User: The target is chloramphenicol acetyltransferase: MPHKHQRSTVVGNSPVSVGRFTYGYDNINIREWGEGAPLSIGAFCSIGSSIKIFLGGNHRSDWITTFPFGHIYQHDLGGQNITGHPASKGGVEIGNDVWIGEGATIMSGIKIGNGAIIAANATVTKNVDHYSIAGGNPASLIKKRFNEKIIELLLKLSWWDLPLENIKVVMPILSDAPNIATLKALLEIYRQ
The starting nanobody, numbered sequentially along its chain, is: QVQLQESGGGLVQAGGSLRLSCAASGTISSIVLAGWYRQAPGKEREFVATIIGETIKKYADSVKGRFTISRDNAKNTVYLQMNSLKPEDTAVYYCAVLLRRNSDQAYWGQGTQVTVSS

The predicted pose of the binder on its target:
Amino acid sequence: MPHKHQRSTVVGNSPVSVGRFTYGYDNINIREWGEGAPLSIGAFCSIGSSIKIFLGGNHRSDWITTFPFGHIYQHDLGGQNITGHPASKGGVEIGNDVWIGEGATIMSGIKIGNGAIIAANATVTKNVDHYSIAGGNPASLIKKRFNEKIIELLLKLSWWDLPLENIKVVMPILSDAPNIATLKALLEIYRQ
Amino acid sequence: QVQLQESGGGLVQAGGSLRLSCAASGTISSIVLAGWYRQAPGKEREFVATIIGETIKKYADSVKGRFTISRDNAKNTVYLQMNSLKPEDTAVYYCAVLLRRNSDQAYWGQGTQVTVSS
Repeated sequence: MPHKHQRSTVVGNSPVSVGRFTYGYDNINIREWGEGAPLSIGAFCSIGSSIKIFLGGNHRSDWITTFPFGHIYQHDLGGQNITGHPASKGGVEIGNDVWIGEGATIMSGIKIGNGAIIAANATVTKNVDHYSIAGGNPASLIKKRFNEKIIELLLKLSWWDLPLENIKVVMPILSDAPNIATLKALLEIYRQ
Repeated sequence: QVQLQESGGGLVQAGGSLRLSCAASGTISSIVLAGWYRQAPGKEREFVATIIGETIKKYADSVKGRFTISRDNAKNTVYLQMNSLKPEDTAVYYCAVLLRRNSDQAYWGQGTQVTVSS
């Protein structure tokens, strides 16, 4: 069952926050190795099964060796004072109203915009813009969900931030194809 | 205090018509969004119709072509014209409104019974 409230927890050293009504969080395999990079997931997300999210674990591809002497077998190999391994490209930020398909993988440091869709089994190695559909390995843009004007109005509306009672009333409108007149009318009610 | 008065429910034979009304009182704010919802015995509440402003309207598929939502700004009232009624339309009908100056709060009516006999 989806959680109705925003939640926070810690996985290893990584702070994790999940917005209200997001479901499927419990199925995420969060991969971290003590780097402390955070994970944030917005409200009203639909998270498929078998999702993997990396918050770190990067080896140095720009050093002579990828072997982590400063972290593994330190005693045996004398690496106690070697730092910079493992590494992280930073935390992962997932916006609101995001659909993440089954089996997707998201790498450290990635930002996924509001209303984005991550196709099943996608490997996300670059940021995904608002209202974009990304798929493949490595994932790339398949298409934008809507034209630029519609996306602009949806971002201004940010319906996922409305009071719950208001969401209940406008939900029939949200559950349909967008058009400019409808979005402008909603914006007049809630936003300027 | 804002109050919603729902009226126009009742008993009608299949194929008949009813007009529901929902009037907002106790406020100078106008209705900017309104909707009708219904709940049949043993079922969850379901969406019927909504109106934004005066012209943007949406209907549930089950009532499209038979029901018409409208409003009267002067009376601060929302209507649901229900034609070609079926026994499956039997339910308690609720209105919900958003007001211009208090649009961060939704107001719900107490409900009016519609019973359609075969």

Reply: Every structure and binding outcome here is predicted by modelling rather than measured.

User: Would you expect methionine in place of the binder's Leu98 to destabilise the complex?

Reply: Yes, the complex is likely destabilised. Leu98, in CDR3, rests against the target's Tyr190, while the mutant has no reliable pose. A longer, more flexible side chain may fit less well.

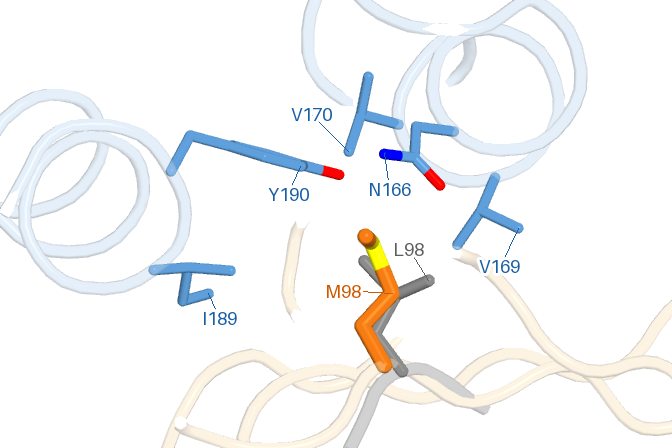
Methionine in place of Leu98 near target Ile189 and Tyr190, with the old side chain gray, the new one orange and target residues blue. Dashes in these pictures mark polar contacts in a single prediction; some don't hold up in repeat predictions, and the text doesn't count them.

User: Does glutamine in place of Lys58 retain, exceed or fall short of the working design's binding?

Reply: It is predicted to fall short. This CDR2 lysine forms a salt bridge with the target's Asp176. Neutral glutamine cannot supply that charge, which may explain why the mutant's placement is uncertain.

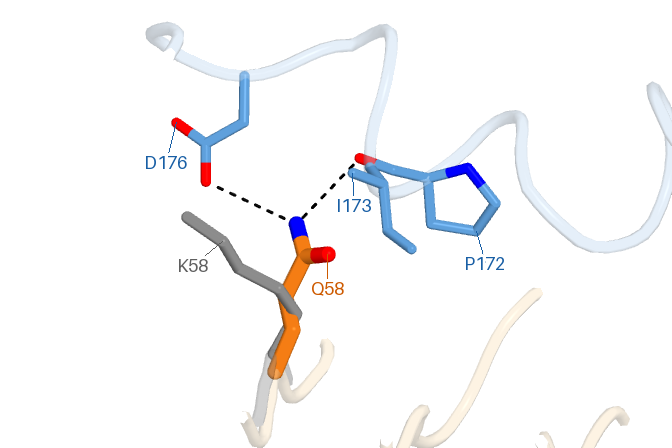
Glutamine in place of Lys58 near target Ile173 and Asp176.

User: Can I order leucine in place of Lys58 without losing binding?

Reply: No, binding likely drops, again without a dependable pose. Both polar and hydrophobic neutral replacements fare worse, suggesting that the positive charge facing target Asp176 matters.

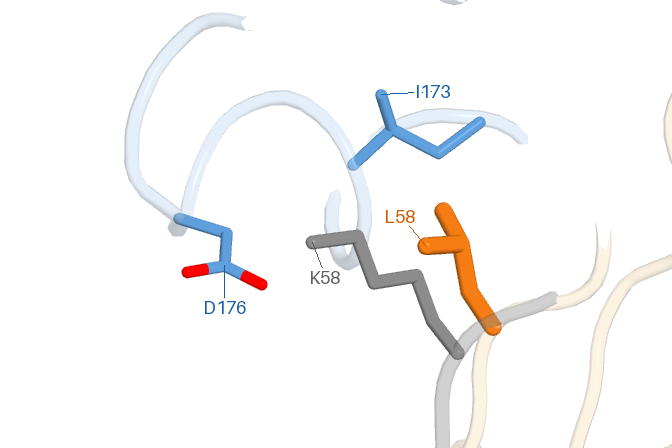
Leucine in place of Lys58 near target Ile173 and Asp176.

User: My budget only covers improvements. Does serine in place of Asn102 qualify?

Reply: It qualifies; predicted binding goes up. Asn102, in CDR3, has no lasting target contact, and serine only grazes the target's Ile189. Nearby, binder Leu98 trades target Tyr190 for Val169 and Ile189. The smaller residue may let the loop settle differently. This becomes the working design.

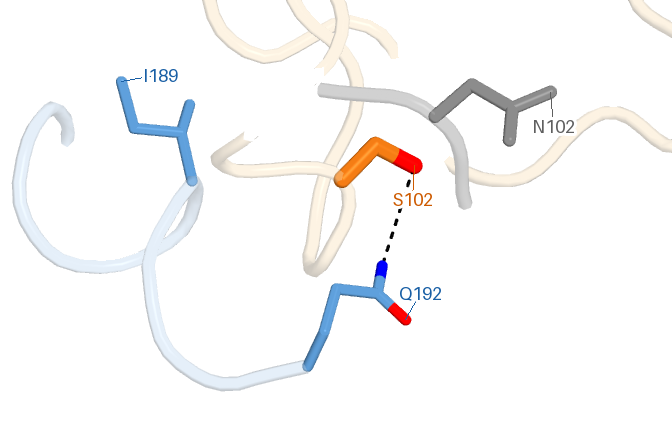
Serine in place of Asn102 near target Ile189 and Gln192.

User: With tyrosine in place of Leu33 and histidine in place of Ala106, is binding tighter or looser?

Reply: Far looser, the prediction says. Leu33, in CDR1, touches target Val169 and Val170, while Ala106, in CDR3, meets target Glu165 and Asn166. The mutant has no credible pose. Either ring could crowd that helix, but their effects cannot be separated.

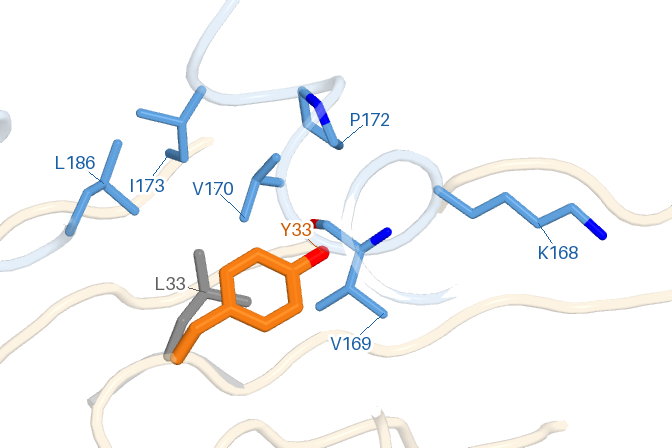
Tyrosine in place of Leu33, overlaid on the earlier design's pose near target Val169 and Val170.

User: Is binding better with tryptophan in place of Leu98, or not?

Reply: Not. It is predicted to be much worse. Leucine sits among the target's Asn166, Val169 and Ile189, probably leaving too little room for tryptophan, which yields no trustworthy pose.

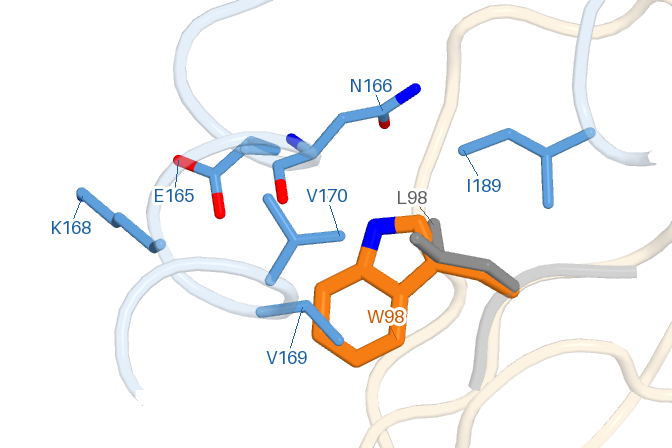
Tryptophan in place of Leu98, overlaid on the earlier design's pose near target Asn166, Val169 and Ile189.

User: Would you expect valine in place of Ala106 to destabilise the complex?

Reply: No, the complex is likely stabilised. Valine keeps alanine's contacts with target Glu165 and Asn166 and reaches Val169, though the backbone hydrogen bond to Asn166 goes. A little more hydrophobic bulk seems to suit this spot. Binder Leu98 returns to target Tyr190, and the substitution is kept.

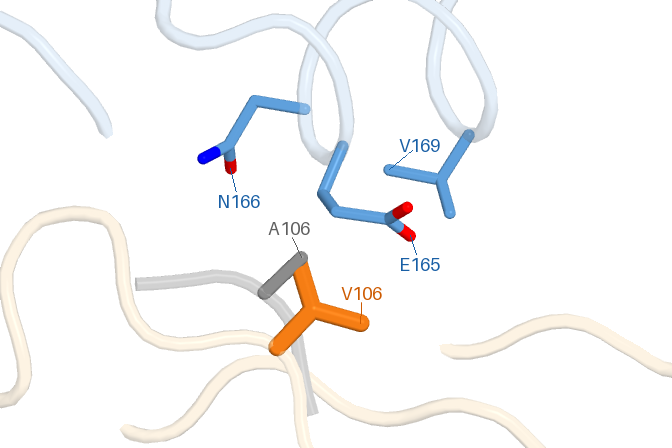
Valine in place of Ala106 near target Glu165, Asn166 and Val169.

User: Does tyrosine in place of Leu98 retain, exceed or fall short of the working design's binding?

Reply: It falls far short in the prediction. Leucine's contact with target Tyr190 gives way to an uncertain pose. As with tryptophan, the ring is probably too bulky.

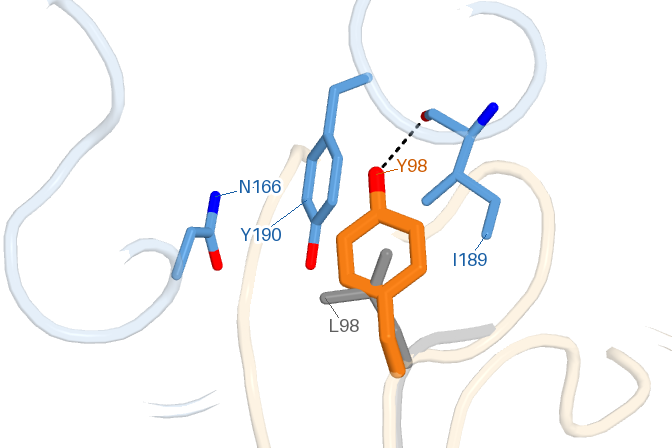
Tyrosine in place of Leu98 near target Asn166, Ile189 and Tyr190.

User: Can I order aspartate in place of Thr50 without losing binding?

Reply: No, binding likely drops sharply. Thr50, in CDR2, brushes the target's Val169 and Pro172, and the mutant finds no convincing placement. Burying a charge against these nonpolar residues would plausibly be costly.

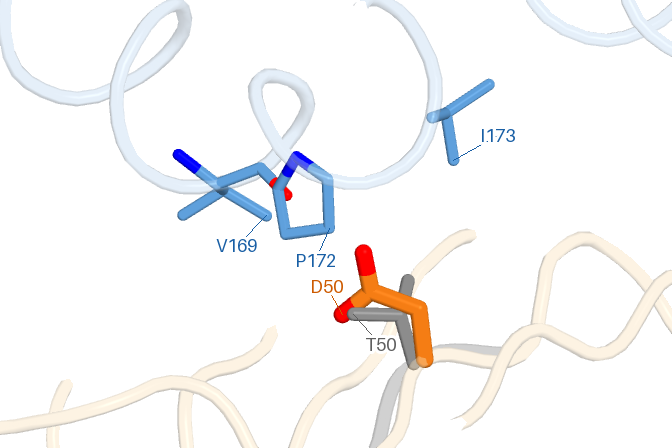
Aspartate in place of Thr50 near target Val169, Pro172 and Ile173.

User: Does aspartate in place of Leu98 qualify for my improvements-only budget?

Reply: It doesn't; predicted binding is flat. Aspartate preserves the contact with target Tyr190 and hydrogen-bonds to it and to Asn166, while binder Asp104 loses its hold on target Pro163 and Asn166. Gains and losses may cancel. A compact polar residue seems tolerated, but leucine stays.

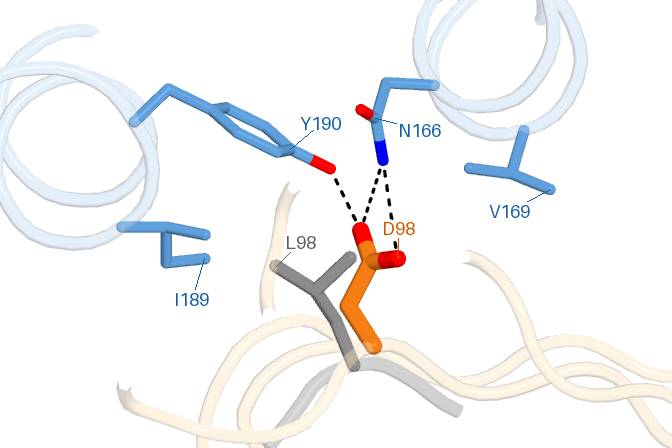
Aspartate in place of Leu98 near target Asn166 and Tyr190.

User: On the current working design, does methionine in place of Leu98 bind more tightly or more loosely?

Reply: More loosely, according to the model. Methionine touches target Asn166 and Ile189 as well as leucine's partner, Tyr190, so the contacts alone don't explain the drop.

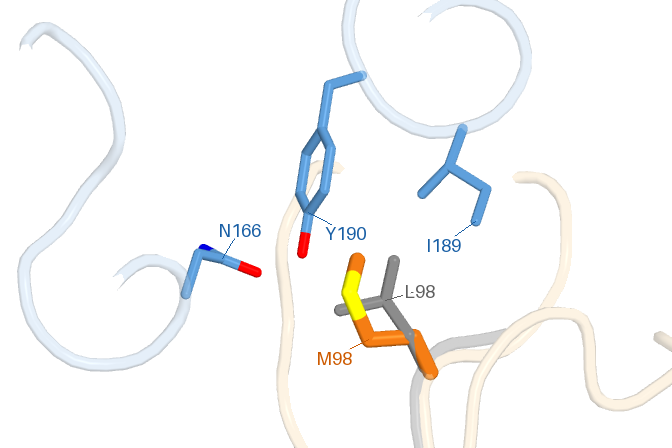
Methionine in place of Leu98 near target Asn166, Ile189 and Tyr190.

User: Is binding better with isoleucine in place of Val32, or not?

Reply: Better, yes, as modelled. This CDR1 residue keeps its contact with target Ile189 and now reaches Ala185, so the extra carbon probably covers more of the helix's nonpolar face. Binder Ile52 also gains target Thr182 and Ala185, although binder Leu33 and Leu98 lose contacts. Isoleucine is carried forward.

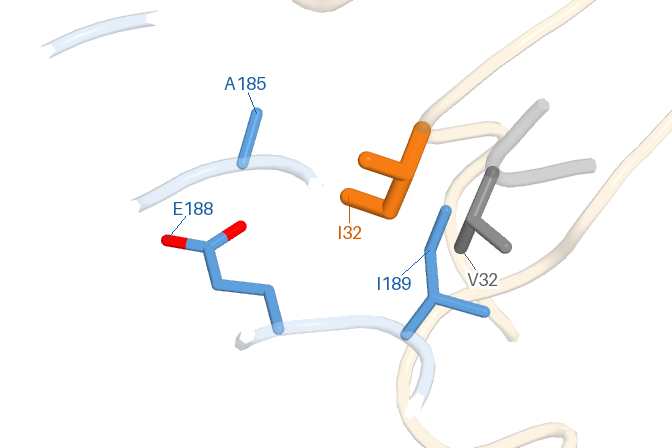
Isoleucine in place of Val32 near target Ala185 and Ile189.

User: Would you expect arginine in place of Ile32 to destabilise the complex?

Reply: Yes, it is likely destabilised. Arginine still touches target Ile189 and forms a salt bridge with Glu188, but gives up Ala185. Binder Ile52 loses its new contacts too. An exposed charge pair apparently cannot repay the lost packing.

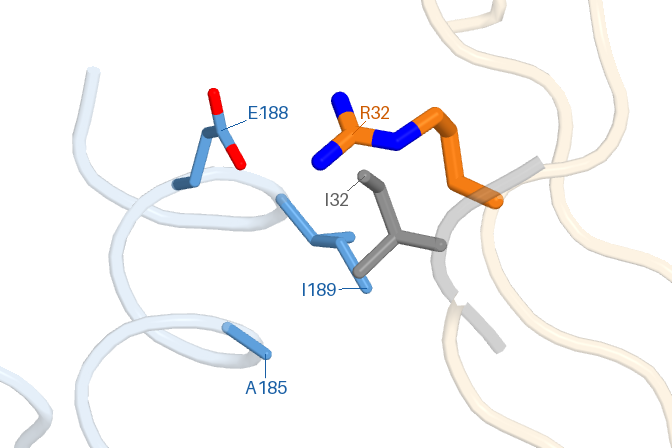
Arginine in place of Ile32 near target Ala185, Glu188 and Ile189.

User: Does alanine in place of Leu99 retain, exceed or fall short of the working design's binding?

Reply: It is predicted to retain it. Either residue at this CDR3 position only skims the target's Ile189, so the side chain probably contributes little. The working design keeps leucine.

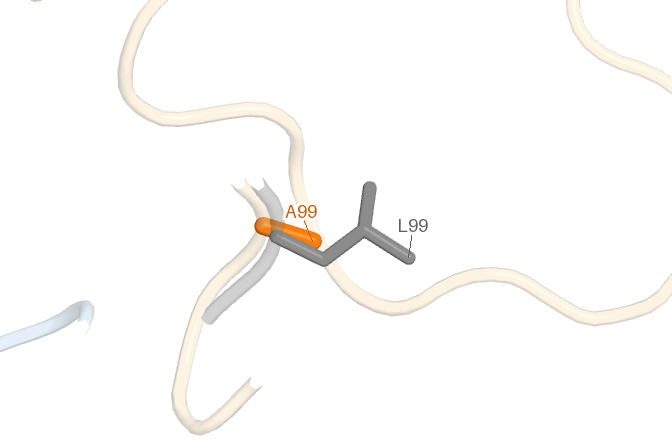
Alanine in place of Leu99, with no target residue close enough to show.

User: Can I order leucine in place of Thr50 together with glycine in place of Ser103 without losing binding?

Reply: Yes, predicted binding improves. Leucine keeps threonine's contact with target Ile173 and adds Pro172, a good chemical match for that nonpolar patch. In CDR3, glycine preserves serine's backbone hydrogen bond with target Ile189, which needs no side chain. Neither substitution can be credited alone, and both are kept.

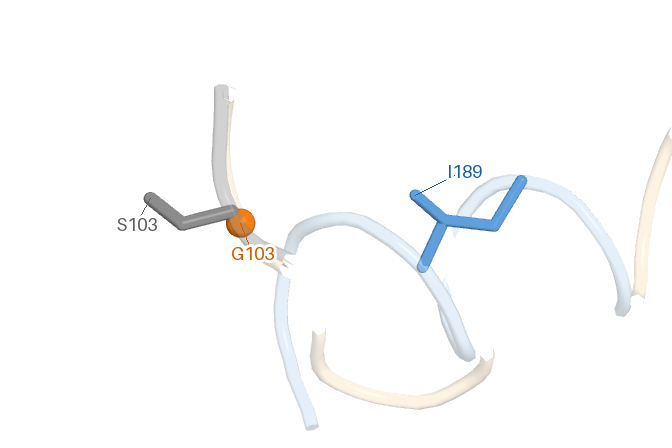
Glycine in place of Ser103 near target Ile189.

User: Does leucine in place of Ser102 qualify as an improvement worth buying?

Reply: It doesn't; predicted binding goes down. In the working design, Ser102 makes a backbone hydrogen bond with target Ile189, whereas leucine has no persistent contact. Binder Ile32 and Leu50 also lose target Ala185 and Pro172, respectively. Since asparagine also trails serine, this loop position may prefer a small residue.

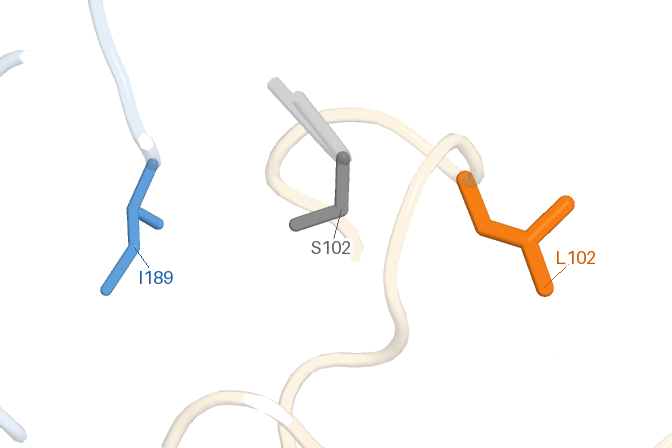
Leucine in place of Ser102 near target Ile189.

User: Which design is best overall?

Reply: The one carrying Ile32, Leu50, Ser102, Gly103 and Val106. It has a confidently modelled interface and is predicted to bind far better than the starting nanobody.

Its sequence is: QVQLQESGGGLVQAGGSLRLSCAASGTISSIILAGWYRQAPGKEREFVALIIGETIKKYADSVKGRFTISRDNAKNTVYLQMNSLKPEDTAVYYCAVLLRRSGDQVYWGQGTQVTVSS

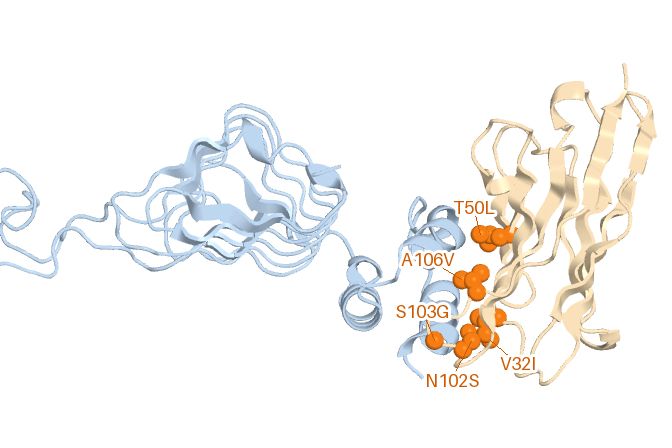
The whole final complex, with the target pale blue, the binder pale orange and side chains that differ from the start as orange spheres.

User: What does this target want from a binder?

Reply: The predictions favor moderately sized hydrophobic side chains against its helices. Binder Ile32 covers target Ala185 and Ile189, binder Leu50 meets target Pro172 and Ile173, and binder Leu98 touches target Val169 and Ile189. Valine suits binder position 106, beside target Glu165 and Asn166. The binder's Tyr37, Phe47, Ile52, Ile56 and Trp108 also line the interface, though no mutant tests them.

Among polar contacts, the predictions favor a positive charge at binder position 58, facing target Asp176. They also favor a small residue at 102, in a CDR3 stretch whose backbone hydrogen-bonds with target Glu188 and Ile189.

On the binder, they argue against aromatic rings or methionine at 98, aspartate at 50, arginine at 32, neutral replacements at 58, leucine at 102, and tyrosine at 33 combined with histidine at 106.